Substitutions in a minibinder against a bacterial DUF1659 domain-containing protein

Target sequence: MAVTAVEQTNRLRIRFEEGLDPDTGRMKTSSVSWGNVKPAAPDQDVWDVAVALTDLSDKSVYDVFLNEGKLLTE

Starting binder sequence: SDEELEILRRLFEAVADELDLPPEERDGLRRMVDEAEEGGFSDDFELAKGIAKLYKTLIEERGMSKEEARRAIRNAFSKVGFDFDALAQ

Modelled complex:
Amino acid sequence: MAVTAVEQTNRLRIRFEEGLDPDTGRMKTSSVSWGNVKPAAPDQDVWDVAVALTDLSDKSVYDVFLNEGKLLTE
Amino acid sequence: SDEELEILRRLFEAVADELDLPPEERDGLRRMVDEAEEGGFSDDFELAKGIAKLYKTLIEERGMSKEEARRAIRNAFSKVGFDFDALAQ
Repeated sequence: MAVTAVEQTNRLRIRFEEGLDPDTGRMKTSSVSWGNVKPAAPDQDVWDVAVALTDLSDKSVYDVFLNEGKLLTE
Repeated sequence: SDEELEILRRLFEAVADELDLPPEERDGLRRMVDEAEEGGFSDDFELAKGIAKLYKTLIEERGMSKEEARRAIRNAFSKVGFDFDALAQ
């Protein structure tokens, strides 16, 4: 019996800076995300999309995530 | 989805209107949307990719500055009633 890992679609998440919390001094953030990013999409292409979207948002980027997942079966 | 493709078409037309593009350049933008449809326009990331390609086309092929391209696209978003955050939900 062998475990098989099946790649799932990825999720692109961008967090934006929303200013420092005056009480804690930590950066407040907001986020947007898109699902259904194909696992075969080159990281450079995903990054290029993220850059364009952040340029359009008129906000400062805090960070960018490409979340990957696998389905384990059997 | 068909809805996401229609949003992309409306956005491209609004940008063409914002920039008062001549007919041949409007046809170029329409072909970009048609090519996206032919390539399989099936998810919300494809909408994001279409928007990103428009932005890069304005800069790289039309020679617009990043600021000019951003302004034109944001004005088009406003005209068609789309919020950037709403596209990402």

Nothing was tested at the bench: all structures and effects on binding are a model's predictions.

1. With Gly39Gln, Lys49Ala and Ala88Leu, the binder was predicted to outperform the starting design. Binder residue 88 traded the target's Val32 and Trp34 for Phe16, plausibly through leucine's longer reach. Ala49 only grazed target Val49, which the lysine had lain against. Gln39 made no lasting contact, but the neighbouring binder Gly40 and Phe41 gained backbone hydrogen bonds to target Lys38. No substitution could be credited alone, and the variant became the parent sequence.

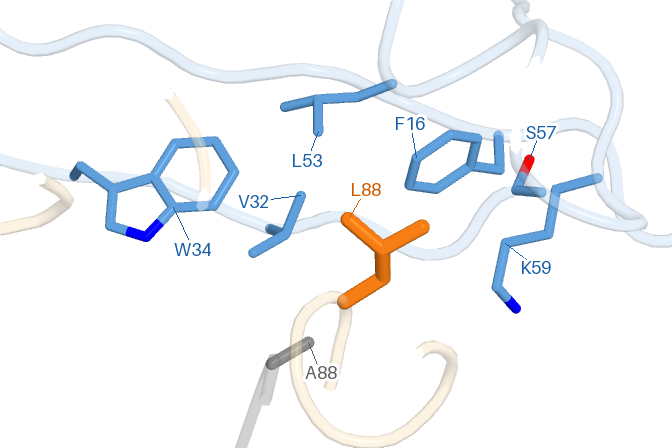
Ala88Leu near target Phe16, Val32 and Trp34, with the old binder laid onto the new pose, the old side chain gray, the new one orange and target residues blue. Only one of the repeated predictions is pictured each time, with dashes for its possible hydrogen bonds; the description keeps to bonds found in a majority of the models.

2. Binding-wise, the Ile7Leu variant was predicted to be improved. Neither side chain engaged the target from binder helix 1, so the effect was presumably indirect. Binder Ala52 and Phe84 gained contact with target Leu53, while binder Phe41 moved from target Val37 to Asp45 and binder Phe45 left target Leu12. Leu7 was carried forward.

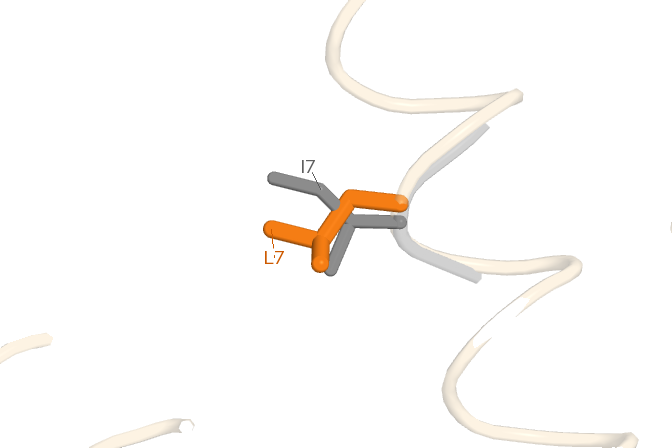
Ile7Leu, with no target residue near enough to draw.

3. Asp44Tyr and Lys56Thr in the binder greatly weakened predicted binding. The complex could no longer be modelled reliably. Binder Asp44 had sat against target Gly35 and Asn36, hydrogen-bonding to the latter, and Lys56 had formed a salt bridge with target Asp48. Added bulk at one position or lost charge at the other may have been responsible. Both were dropped.

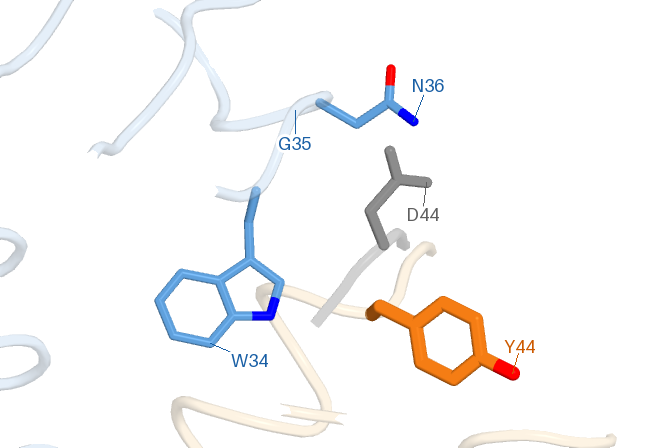
Asp44Tyr beside target Trp34, Gly35 and Asn36.

4. For this binder, Ala48Ser severely hindered predicted binding. The alanine had nestled against target Trp34 and Leu53, whereas serine retained only Leu53, and binder Leu88 also left target Phe16. A hydroxyl was probably costly between such nonpolar side chains. Ala48 stayed.

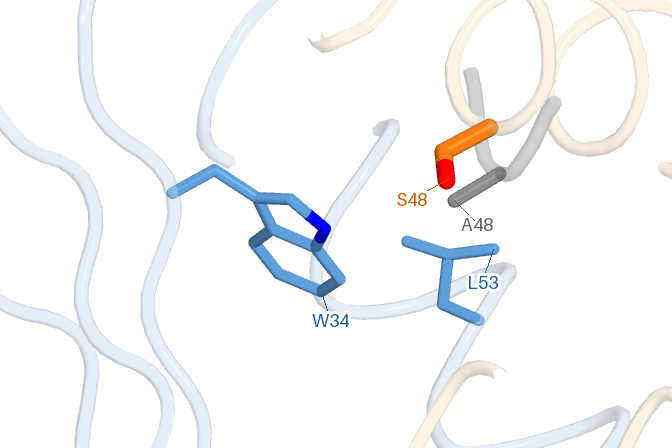
Ala48Ser with target Trp34 and Leu53.

5. The next substitution was Arg70Ser, and the computed outcome was a decline in binding. The binder's arginine had lain against target Leu56 and formed a salt bridge with Asp58. Serine merely brushed target Asp55 and Leu56, apparently lacking the length and charge for either job. It was not kept.

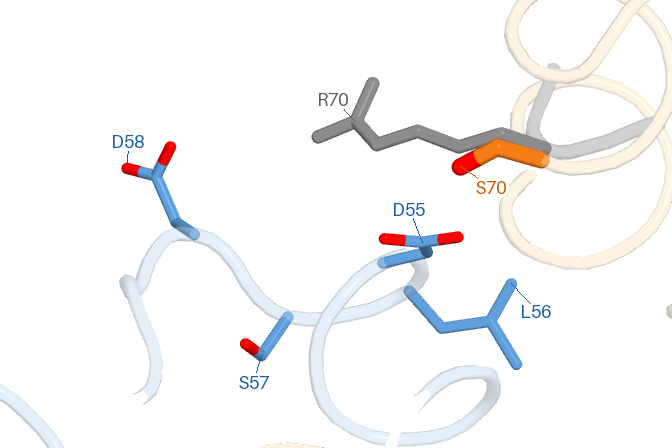
Arg70Ser near target Asp55, Leu56 and Asp58.

6. Against Leu87Val, the parent sequence was predicted to be much the better binder. The leucine had only skimmed target Val32, and valine only skimmed Trp34, which hardly explained the drop. Elsewhere, binder Arg70 lost its salt bridge to target Asp58 and binder Phe84 left target Leu53. Valine, less suited to helices, may have unsettled binder helix 5. Leu87 remained.

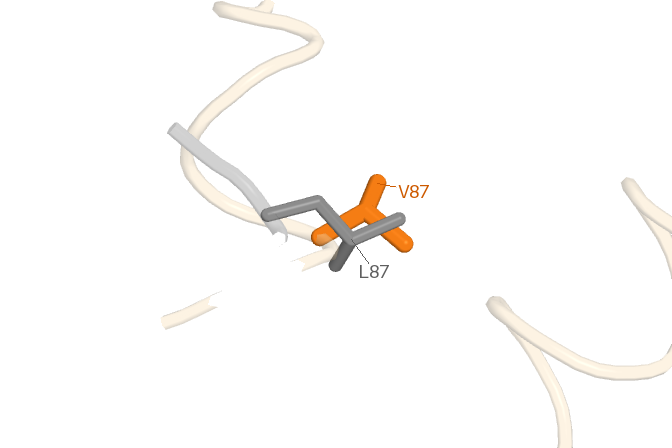
Leu87Val, with no target residue within drawing range.

7. The Arg74Glu variant was impaired in modelled binding. The binder's arginine had hydrogen-bonded to the backbone of target Leu56, while glutamate made only glancing contact. A carboxylate cannot donate a hydrogen bond to a backbone carbonyl, and the target's nearby Asp55 and Asp58 may also have repelled it. Arg74 was retained.

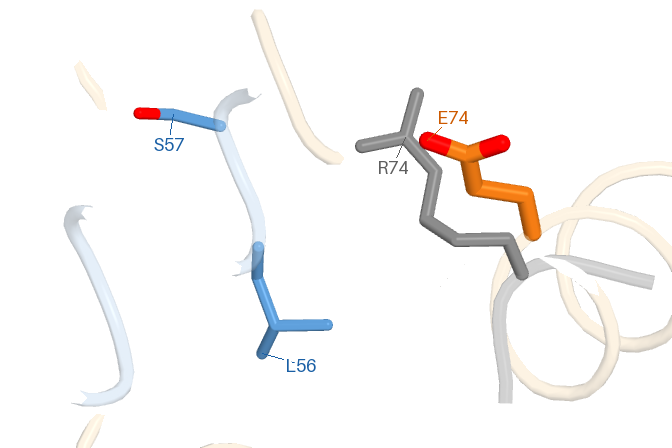
Arg74Glu beside target Leu56 and Ser57.

8. Ile51Arg in the binder sharply weakened predicted binding. No dependable arrangement of the complex emerged. Since the isoleucine had made only marginal contact with target Leu56, its shape may have mattered more for supporting binder helix 3, a role ill suited to a long, charged side chain. The parent sequence stood.

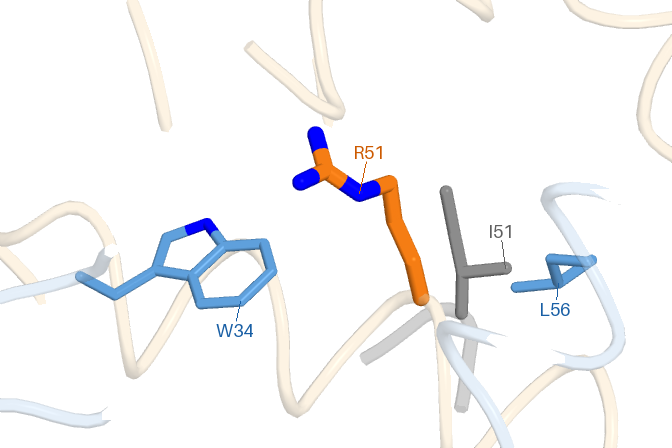
Ile51Arg with target Trp34 and Leu56.

9. Together, Phe45Gly and Arg74Gly were predicted to hinder binding greatly. Binder Phe45 had rested against target Trp34, which glycine scarcely reached, and Gly74 lost the hydrogen bond to the target's Leu56 backbone. Glycines also tend to destabilize helices, so several causes were possible. Neither was kept.

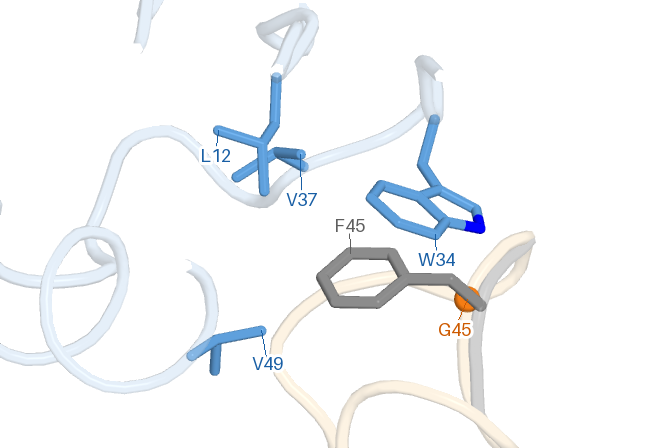
Phe45Gly among target Leu12, Trp34, Val37 and Val49.

10. Glu38Asp and Phe45Leu were then introduced, with essentially no change in computed binding. Binder residue 38 lost only a faint contact with target Lys38. Leu45 maintained contact with target Trp34 and added Leu12, suggesting that an aliphatic side chain could also serve in this hydrophobic patch. The parent sequence was left unchanged.

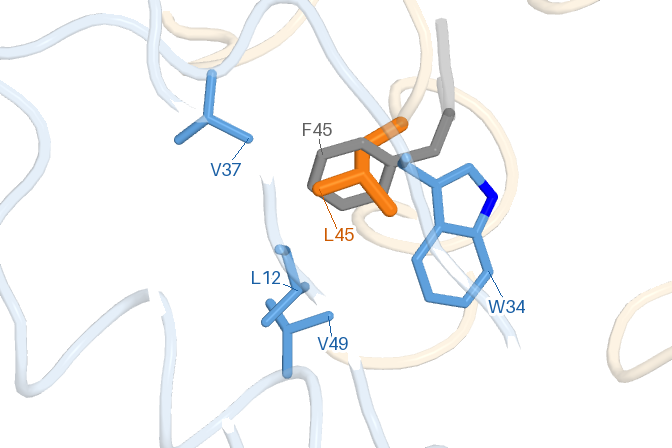
Phe45Leu among target Leu12, Trp34, Val37 and Val49.

11. With Phe45Trp and Glu46Ala, the binder was expected to outperform the parent sequence. Where phenylalanine had engaged only target Trp34, tryptophan also reached Leu12, Val37 and Val49. Binder residue 46 had no steady contact before or after. Binder Asp43 gained a hydrogen bond to target Asn36, although the backbone bonds to target Lys38 disappeared. Fuller coverage by the larger ring was the likeliest explanation, but it was not tested alone. Both substitutions were carried forward.

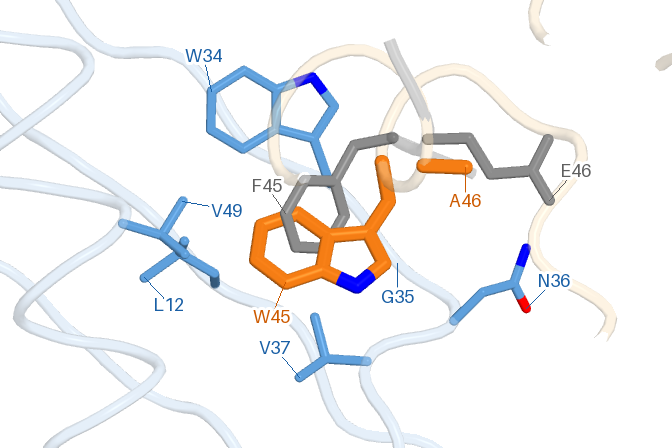
Phe45Trp and Glu46Ala, with target Leu12, Trp34, Val37 and Val49.

12. The variant carrying Phe41Val and Asp44Met was heavily impaired in predicted binding. In a binder loop, Phe41 had leaned on target Lys38, which the smaller valine hardly met. Met44 still contacted target Trp34, as the aspartate had, but binder Trp45 lost that contact. Either substitution might have disturbed the seating of the tryptophan, and both were discarded.

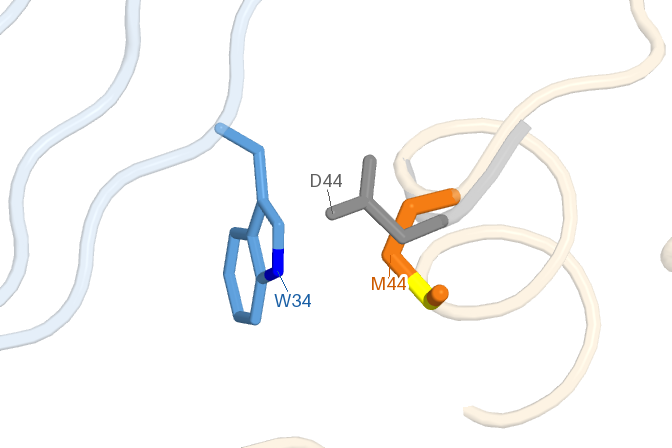
Asp44Met beside target Trp34.

13. Ile51Leu in the binder weakened modelled binding by a wide margin. Isoleucine had lightly brushed target Leu53 and Leu56, and leucine brushed only Leu56. Farther off, binder Trp45 lost target Leu12 and Trp34, and the Asp43 hydrogen bond to target Asn36 broke. As arginine had also fared badly, this position seemed to need isoleucine's particular shape and not just hydrophobicity. Ile51 stayed.

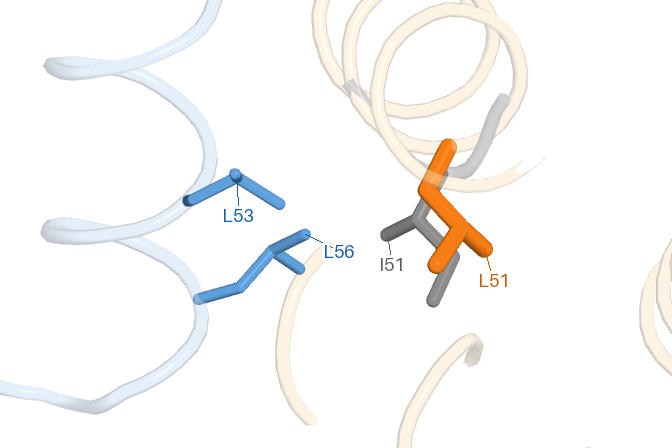
Ile51Leu near target Leu53 and Leu56.

14. For this binder, Asp43Glu with Asp44Glu strongly hindered predicted binding. Glu43 lost the hydrogen bond to target Asn36. Glu44 remained against target Trp34, but binder Trp45 and Ala48 both lost contact with that ring. Charge was conserved, so the extra length at one or both positions probably mattered. The aspartates were retained.

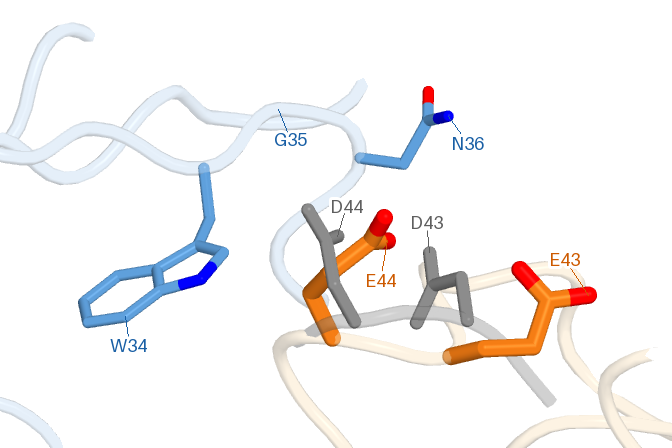
Asp43Glu and Asp44Glu near target Trp34, Gly35 and Asn36.

15. Leu11Ile was made in the binder, and the predicted outcome was an improvement in binding. Neither residue engaged the target from helix 1, and the only contact change was that binder Phe84 left target Leu53. The contacts did not explain the gain. This variant became the parent sequence.

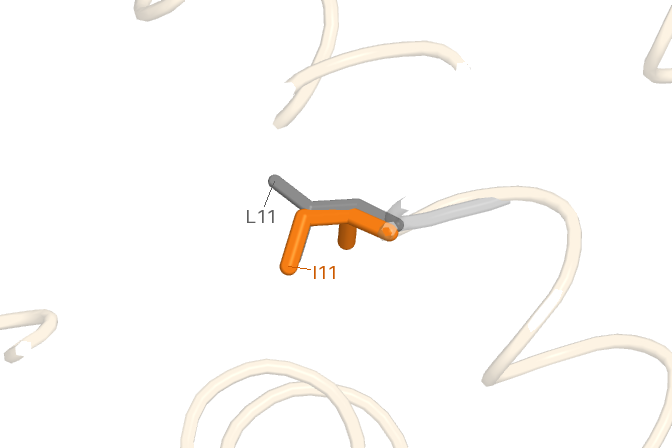
Leu11Ile, with no target residue close enough to show.

16. Against Tyr55Val, Arg70Lys and Gln89Met together, the parent sequence was predicted to bind far better. The variant gave no trustworthy model of the complex. Binder Tyr55 had covered target Ala52, Asp55 and Leu56 and hydrogen-bonded to Asp55. Arg70 had engaged target Leu56, the Ser57 backbone and Asp58, while Gln89 had only grazed target Val32. Valine lacks tyrosine's reach and hydroxyl, and lysine offers fewer hydrogen bonds than arginine, but their effects could not be separated. All three were dropped.

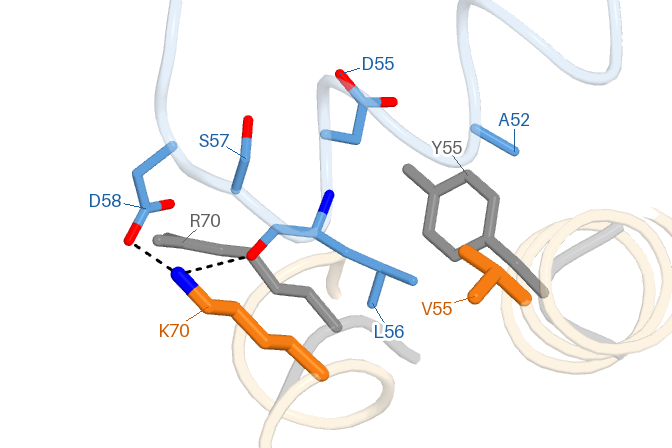
Tyr55Val and Arg70Lys with target Ala52, Asp55, Leu56, Ser57 and Asp58.

The best design came from trial 15 and carried Ile7Leu, Leu11Ile, Gly39Gln, Phe45Trp, Glu46Ala, Lys49Ala and Ala88Leu. It was predicted to bind far better than the starting design, with a confidently modelled interface.

Final binder sequence: SDEELELLRRIFEAVADELDLPPEERDGLRRMVDEAEEQGFSDDWALAAGIAKLYKTLIEERGMSKEEARRAIRNAFSKVGFDFDALLQ

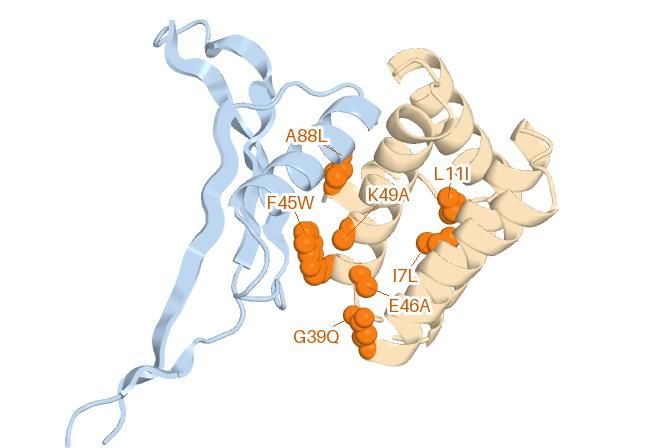
The final complex, with the target pale blue, the binder pale orange and side chains that differ from the start as orange spheres.

Overall, the predictions favored nonpolar coverage of the target's strand and helix residues. That meant a large hydrophobic side chain at binder position 45, with tryptophan spanning target Leu12, Trp34, Val37 and Val49, and small alanines at binder positions 48 and 52 against target Leu53. Binder Leu88 met target Phe16 and Trp34, while binder Tyr55, Ile73 and Phe84 surrounded target Leu56.

Around this core, the favored design answered the target's acidic residues with positive charge: binder Lys56 paired with Asp48, Lys66 with Asp55, and Arg70 with Asp58. Hydrogen bonds linked binder Tyr55 to target Asp55, Arg74 to the target's Leu56 backbone, and the short Asp43 to target Asn36.

The predictions disfavored a hydroxyl at binder position 48, a short side chain at 70, an acid at 74 and, in combined substitutions, every replacement tried for Asp44. They also favored keeping binder Ile51 and Leu87, where even conservative swaps were very costly despite little direct contact with the target.